The target is a dienelactone hydrolase domain-containing protein from Cryobacterium.

Target sequence: MEPVPAHFDNSHAINTAGPGGVPLTVSVPAGIARAGVIVLHEVWGLSAPVTALVARLADCGYLTAAPHLYHRIADPVVTDGKFRQARRYHDTLTAEGLTFDIESALAWIRAQGAQKVAVIGFSMGGTLALWAAATLHIDAAVTFYGASLASPRWPGILSGIDATRVLKAPWLGIYAGKDTSTPARDLQQMREILTHTTTQSSVVVYPKVRHGFALDPDLPRHAADETADAFARTSLFLKTHLRET

Starting minibinder sequence: MTTEKLEKILEEIYEEIIEALSDVEESESSGSSDYAFDKEMLNQLIDDYESYFEAYIELKKKESSSSSS

Predicted structure:
């Protein structure tokens, strides 16, 4: 068990901007970064749990950036569960804007000296992480319970199943078995597709947990044991695929 | 977290469910490409309601046990 580092405060998340003026919440690891990670937020915006994850990833040695995907509409953060309010912002997103924002975070990370970069996303951001692994130039991706598996959510952004067919990078999909928005038949279809891919990709399903189980420990849907296991799998996956070659 | 706070949260989620159901009905009847997403959101809200309801029931059980001392 590692003690709290002497440089603990250097890993706090701060706000900056990437190319094109894209707002980023970032955290810089102590020392030389082992690689870069982009975090894509939920439908609620760049919430406190996401910011805390950015800081935690930097504590693990990753140069981490979370683009503010709602920045064109005054960058709101919506209280968890206020879906109708959040949908107004969610519905404004476009493939072009999302590509621009993810590539801005990517360019910022690479300008800081990290060459290998993964995308990790939750819910809405999980859908986008899988799409990024299929369409953008990233080194790995992790999805936490991203829906829209059989049908696309936005024009120009592949459904999860279609993105799986054309993966360009290793992908780890983490799903909740009680999540009716990611049906077992769709997850099984993704697993079948993955048996034919050249990427090192897989789907992990926790049978007893619900959508949104992994970010906010204060919510009843949070599943501490499964979350710890999912982040351990994510840590190993990142070490494997973001290694310098 | 109190039972009264959980009751308020459950009422708020129920209102979200009613609005989400209306969205599903509209997108289904209009043939909108939003139908699949509207169904997904309705399902997530129902799942979330269930999680808060389970928390509420557990807290009610604790309060019943504690009040007998």
């Amino acid at each position: 068990m590692e003690p709290v580092p002497a440089h603990f405060d250097n890993s706090h998340a701060i706000n900056t901007a990437g190319p094109g003026g894209v707002p980023l919440t970032v955290s810089v690891p102590a020392g030389i970064a082992r690689a870069g990670v982009i975090v894509l937020h939920e439908v609620w915006g760049l919430s406190a749990p996401v910011t805390a994850l950015v800081a935690r990833l930097a504590d693990c040695g990753y140069l981490t950036a979370a683009p503010h995907l709602y920045h064109r509409i005054a960058d709101p953060v919506v209280t968890d569960g206020k879906f109708r309010q959040a949908r107004r912002y969610h519905d404004t997103l476009t493939a072009e804007g999302l590509t621009f924002d993810i590539e801005s975070a990517l360019a910022w990370i690479r300008a800081q000296g990290a060459q290998k970069v993964a995308v990790i996303g939750f819910s809405m951001g999980g859908t986008l992480a899988l799409w990024a692994a299929a369409t953008l130039h990233i080194d790995a991706a992790v999805t936490f319970y991203g829906a829209s598996l059989a049908s696309p959510r936005w024009p120009g952004i592949l459904s999860g199943i279609d993105a799986t067919r054309v993966l360009k990078a290793p992908w780890l999909g983490i799903y909740a078995g009680k999540d009716t928005s990611t049906p077992a038949r769709d997850l099984q279809q993704m697993r079948e597709i993955l048996t034919h891919t050249t990427t090192q990709s897989s789907v992990v399903v926790y049978p007893k947990v619900r959508h949104g189980f992994a970010l906010d420990p204060d919510l009843p849907r949070h599943a501490a044991d499964e979350t710890a296991d999912a982040f351990a799998r994510t840590s190993l996956f990142l070490k494997t695929h973001l290694r310098e070659t | 977290m109190t039972t009264e706070k959980l009751e308020k949260i459950l009422e708020e989620i129920y209102e979200e469910i009613i609005e989400a159901l209306s969205d599903v009905e509209e997108s289904e009847s209009s043939g909108s490409s939003d139908y699949a997403f509207d169904k997904e959101m309705l399902n997530q809200l129902i799942d979330d309601y269930e999680s808060y309801f389970e928390a509420y029931i557990e807290l009610k059980k604790k309060e019943s046990s504690s009040s007998s001392s």

All structures and binding outcomes here are predictions from a modeled interface, not measurements.

Round 1 introduces p.Glu19Lys, p.Asp23Tyr and p.Asp47Gly into the binder, and predicted affinity turns out far lower. In helix 1, Lys19 loses the salt bridge to target Arg84, while Tyr23 trades bridges to target Arg84 and Arg87 for packing and hydrogen bonding with the former. In helix 2, Gly47 gives up the hydrogen bonds to target Thr180 and Arg210, and the binder shifts. Removing acids beside arginines plausibly hurts, but no single mutation can be blamed.

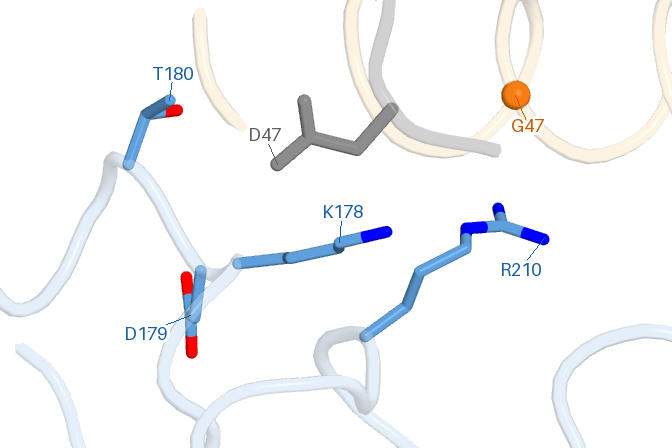
Binder p.Asp47Gly near target Asp179, Thr180 and Arg210, with the old side chain gray, the new one orange and target residues blue. These views use one predicted model apiece and draw its polar contacts as dashes; the description keeps to bonds found in a majority of the models.

In round 2, p.Ala36Tyr probably impairs binding. Ala36 in helix 2 only grazes target Ser151, whereas tyrosine rests against it. The added contact does not explain the decline.

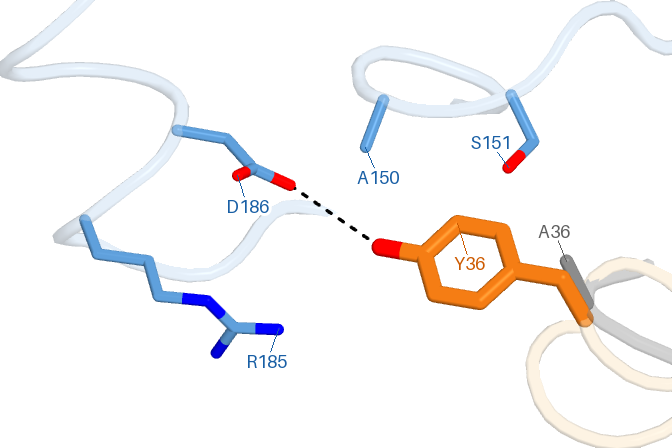
Binder p.Ala36Tyr near target Ala150, Ser151, Arg185 and Asp186.

Round 3 tests p.Ile13Leu, a predicted winner for binding the target. Ile13 in helix 1 has no stable target contact, and leucine just reaches target Gly81. Its different branching may fit better beside this loop, though so light a contact explains little. This variant replaces the starting design as the parent sequence.

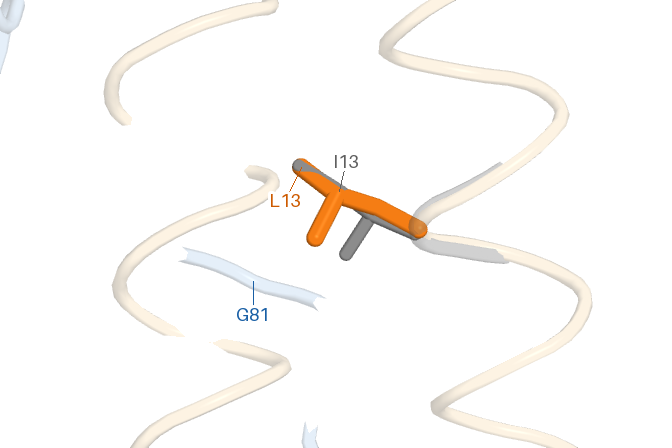
Binder p.Ile13Leu near target Gly81.

In round 4, the combination of p.Glu16Gln, p.Glu40Gln and p.Asn43Thr is modeled as a strongly affinity-reducing change. Gln16 in helix 1 lies against target Gly81, without glutamate's hydrogen bonds to the backbone of target Phe83 and Arg84. In helix 2, Gln40 hydrogen-bonds to target Ser181 instead of Ser148, and Thr43 retains little contact with target Thr180. The binder shifts, perhaps because both helices lose polar anchors at once.

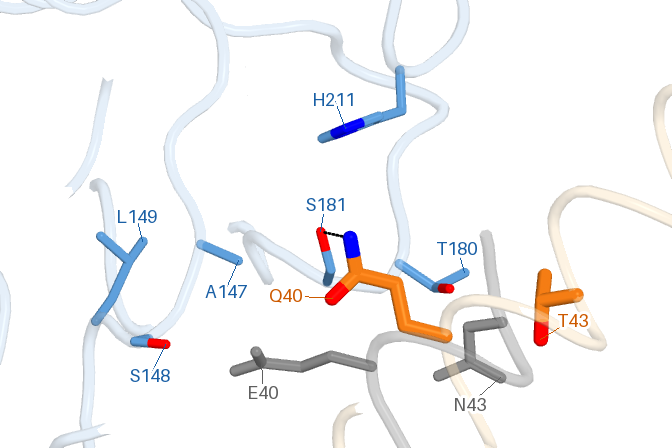
Binder p.Glu40Gln and p.Asn43Thr near target Ser148, Thr180 and Ser181.

For round 5, the model estimates that p.Asp48Met boosts binding. Asp48 in helix 2 forms a salt bridge with target Arg221 but sits close to the like charge of target Asp80. Methionine instead packs against target Asp80 and Gly81, while binder Leu13 settles onto target Gly81 and binder Tyr52 gains a hydrogen bond to target Asp80. Relieved repulsion and closer packing appear to outweigh the lost bridge. The mutation joins the parent sequence.

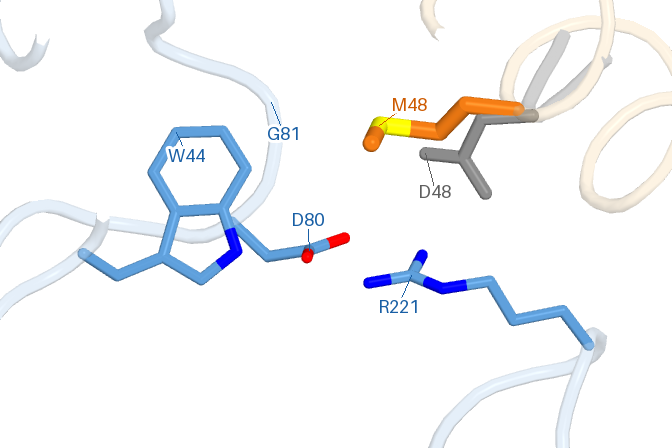
Binder p.Asp48Met near target Trp44, Asp80, Gly81 and Arg221.

The round 6 binder, carrying p.Glu40Ile, p.Gln44Asn and p.Met48Gly, falls far short of the parent sequence in predicted binding. Ile40 still meets target Ser181 but loses the hydrogen bonds to target Ser148. The shorter Asn44 lies against target Phe83 instead of bonding to target Ser181 and His211, and Gly48 abandons the packing on target Asp80 and Gly81. The cost cannot be divided among these helix 2 mutations.

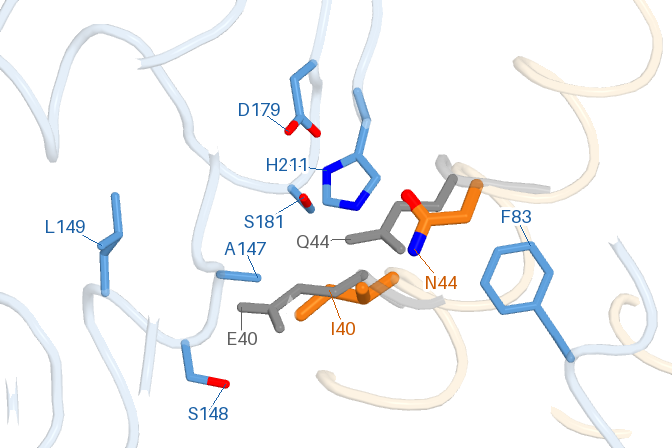
Binder p.Gln44Asn and p.Glu40Ile near target Phe83, Ser148, Ser181 and His211.

Predicted affinity following p.Glu19Trp in round 7 is essentially unchanged. Tryptophan keeps the packing against target Arg84 but cannot form glutamate's salt bridge. A broad aromatic ring against the arginine may compensate for the lost charge pair. The parent sequence keeps Glu19.

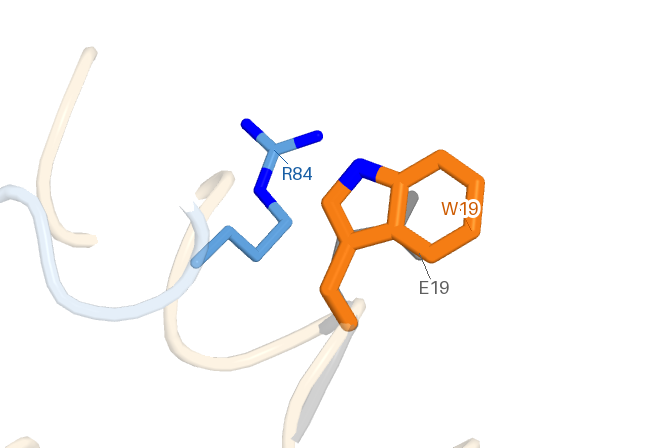
Binder p.Glu19Trp near target Arg84.

In round 8, combining p.Met41Trp, p.Met48Asp and p.Tyr52Phe in helix 2 probably impairs binding. Trp41 extends its contacts beyond target Phe83 to target Val43, Ala86 and Arg87. Asp48 regains the bridge to target Arg221 but no longer packs against target Asp80 and Gly81, and Phe52 lacks the hydroxyl that bonds to target Asp80. Reversing the round 5 mutation likely contributes, although the effects are not separated.

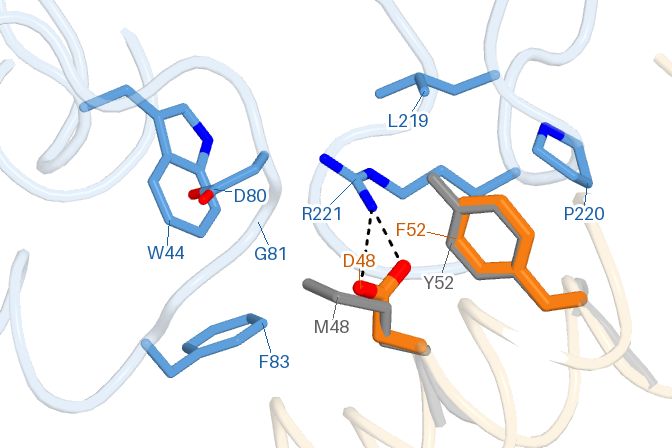
Binder p.Met48Asp and p.Tyr52Phe near target Asp80, Gly81, Pro220 and Arg221.

Round 9 tests p.Glu40Thr, a predicted loser for binding the target. Threonine stays against target Ser181, but the hydrogen bonds to the backbone and side chain of target Ser148 disappear. This short side chain seems to give up an anchor without supplying anything in return.

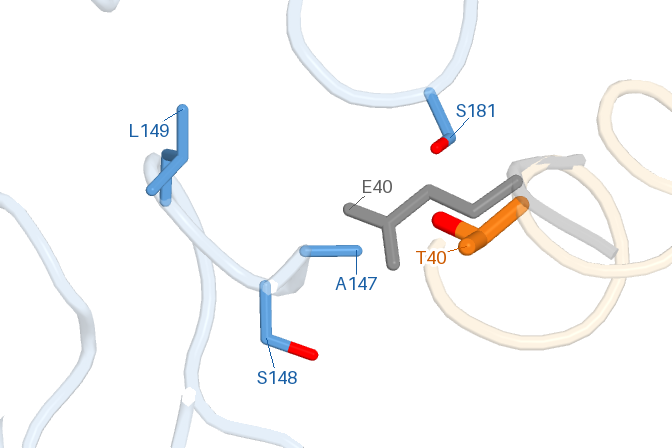
Binder p.Glu40Thr near target Ala147, Ser148 and Ser181.

In round 10, p.Tyr52His is modeled as an affinity-neutral change. Histidine loses the hydrogen bond to target Asp80 yet still rests on target Pro220, suggesting that a ring against the proline matters more than that bond. The parent sequence keeps Tyr52.

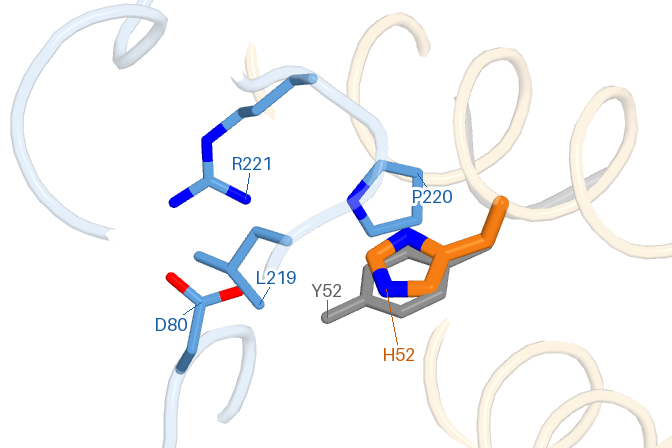
Binder p.Tyr52His near target Asp80, Pro220 and Arg221.

For round 11, the model estimates that p.Asp23Arg leaves binding about the same. The salt bridge to target Arg87 gives way to packing between like charges, and binder Glu16 takes over from Glu19 in pairing with target Arg84. The bridge from position 23 thus appears dispensable, but the mutation is not retained.

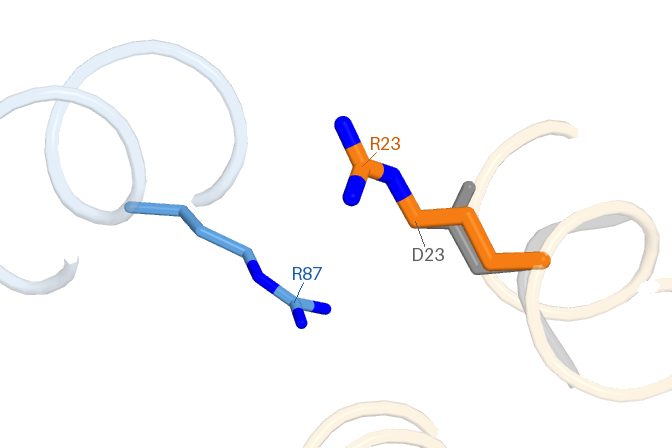
Binder p.Asp23Arg near target Arg87.

The round 12 binder, carrying p.Phe37Glu, underperforms the parent sequence in predicted binding. Phe37 in helix 2 nestles among target Phe83, Arg87, His90 and Arg153, whereas glutamate only brushes the arginines. Complementary charge is apparently a poor substitute for an aromatic ring that fills this patch.

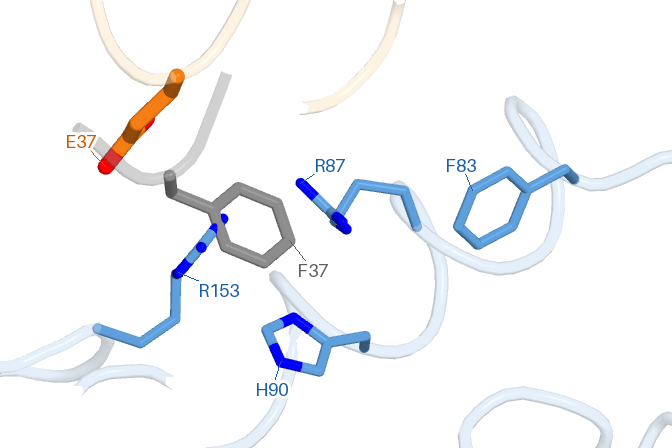
Binder p.Phe37Glu near target Phe83, Arg87, His90 and Arg153.

Predicted affinity following p.Glu40Ile, p.Leu45Ala and p.Asp47Glu in round 13 turns out higher. Ile40 exchanges the hydrogen bonds to target Ser148 for packing on target Ala147, a contact absent in rounds 6 and 9, and remains against target Ser181. Ala45, though smaller than leucine, still contacts target Phe83. Glu47 stays near the like charge of target Asp179 but packs against target Thr180 and hydrogen-bonds to its backbone and side chain. The longer acid and the new nonpolar contact may both help, but neither is tested alone. All three mutations enter the parent sequence.

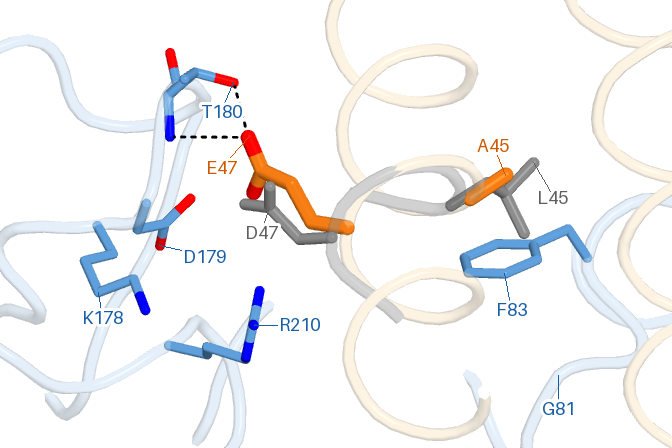
Binder p.Asp47Glu and p.Leu45Ala near target Phe83, Asp179 and Thr180.

In round 14, combining p.Ala36Leu, p.Ser51Lys and p.Glu54Asp in helix 2 probably impairs binding severely. The variant cannot be placed reliably on the target, so its contacts are unknown. In the parent sequence, Ala36 skims target Ser151, Ser51 lies against target Arg210 and Arg221, and Glu54 forms a salt bridge with target Arg210. Lysine might crowd and repel these arginines, and the shorter aspartate might not reach its partner.

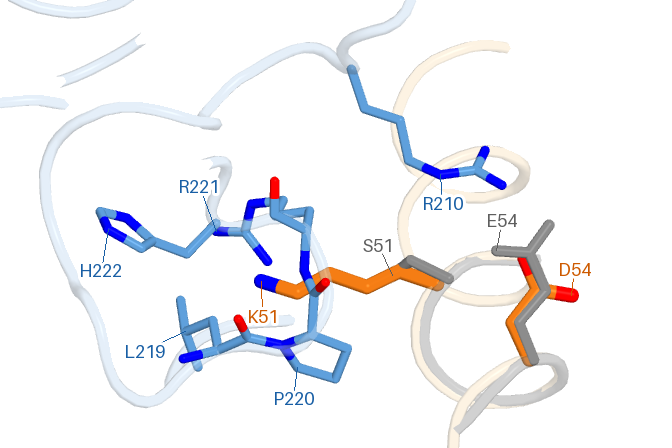
Binder p.Ser51Lys and p.Glu54Asp, overlaid on the pose of the parent sequence, near target Arg210, Pro220 and Arg221.

Round 15 combines p.Glu16Gln, p.Ala45Met and p.Ser51Asp, a predicted loser by a wide margin. Asp51 gains salt bridges to target Arg210 and Arg221, and Met45 maintains contact with target Phe83. However, Gln16 bonds to the target backbone at Gly81 and Phe83 instead of Phe83 and Arg84. Binder Glu12, Leu13 and Ile40 also lose their contacts with target Lys82, Gly81 and Ala147, respectively. These losses may outweigh the new bridges, though the responsible mutation is not isolated.

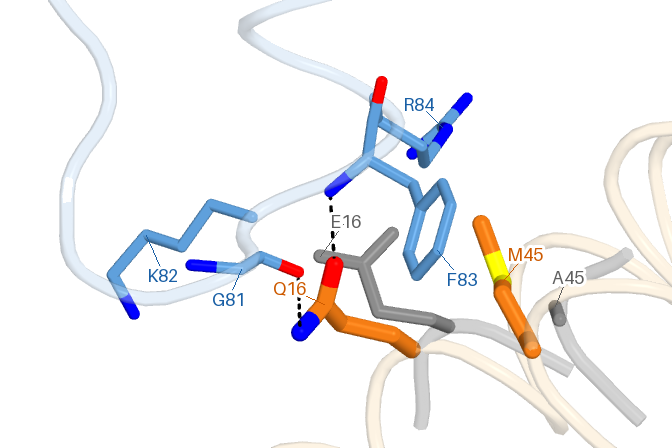
Binder p.Glu16Gln and p.Ala45Met near target Gly81, Lys82, Phe83 and Arg84.

In round 16, p.Glu16Asn is modeled as an affinity-reducing change. Glu16 packs against target Lys82 and Phe83 and bonds to the backbone of target Phe83 and Arg84, whereas asparagine bonds only to the backbone of target Gly81. Binder Glu12 and Glu19 lose their salt bridges, and Leu13 its packing. Together with the glutamine variants, this suggests that both the length and the carboxylate of Glu16 help seat helix 1.

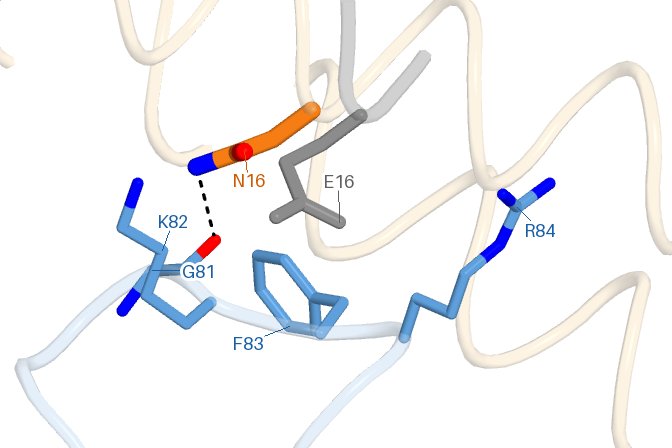
Binder p.Glu16Asn near target Gly81, Lys82, Phe83 and Arg84.

The best design comes from round 13 and carries p.Ile13Leu, p.Glu40Ile, p.Leu45Ala, p.Asp47Glu and p.Asp48Met. It is predicted to bind far better than the starting design, with a confidently modeled interface.

Final sequence: MTTEKLEKILEELYEEIIEALSDVEESESSGSSDYAFDKIMLNQAIEMYESYFEAYIELKKKESSSSSS

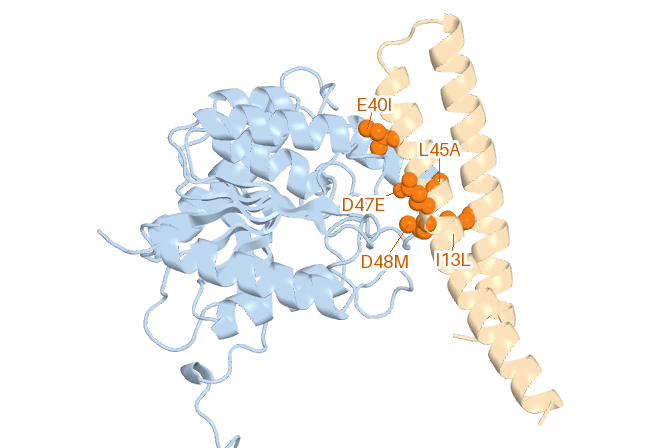
The whole final complex, with the target pale blue, the binder pale orange and side chains that differ from the start as orange spheres.

On binder helix 1, the predictions favor glutamate at 16 to engage the backbone of target Phe83 and Arg84, and leucine at 13 beside target Gly81. On helix 2, they favor an aromatic ring at 37 against target Arg87, His90 and Arg153, and an uncharged methionine at 48 against target Asp80 and Gly81. Nonpolar Ile40, small Ala45 and hydrogen-bonding Glu47 are favored as a set. The best design also retains Gln44 against target Ser181 and His211, a small Ser51, and acids at 12, 38, 50 and 54 facing target Lys82, Arg87 and Arg210, although none of these is tested alone. Binder positions 19, 23 and 52 are more forgiving, accepting tryptophan, arginine and histidine, respectively.

The predictions disfavor asparagine at 16, tyrosine at 36, glutamate at 37, threonine at 40 and aspartate at 48. Combinations that put glutamine at 16, glycine at 47 or 48, or either charge at 51 also fare poorly. Although this site is rich in arginine, the modeled results favor close packing and well-placed hydrogen bonds over simply adding acids.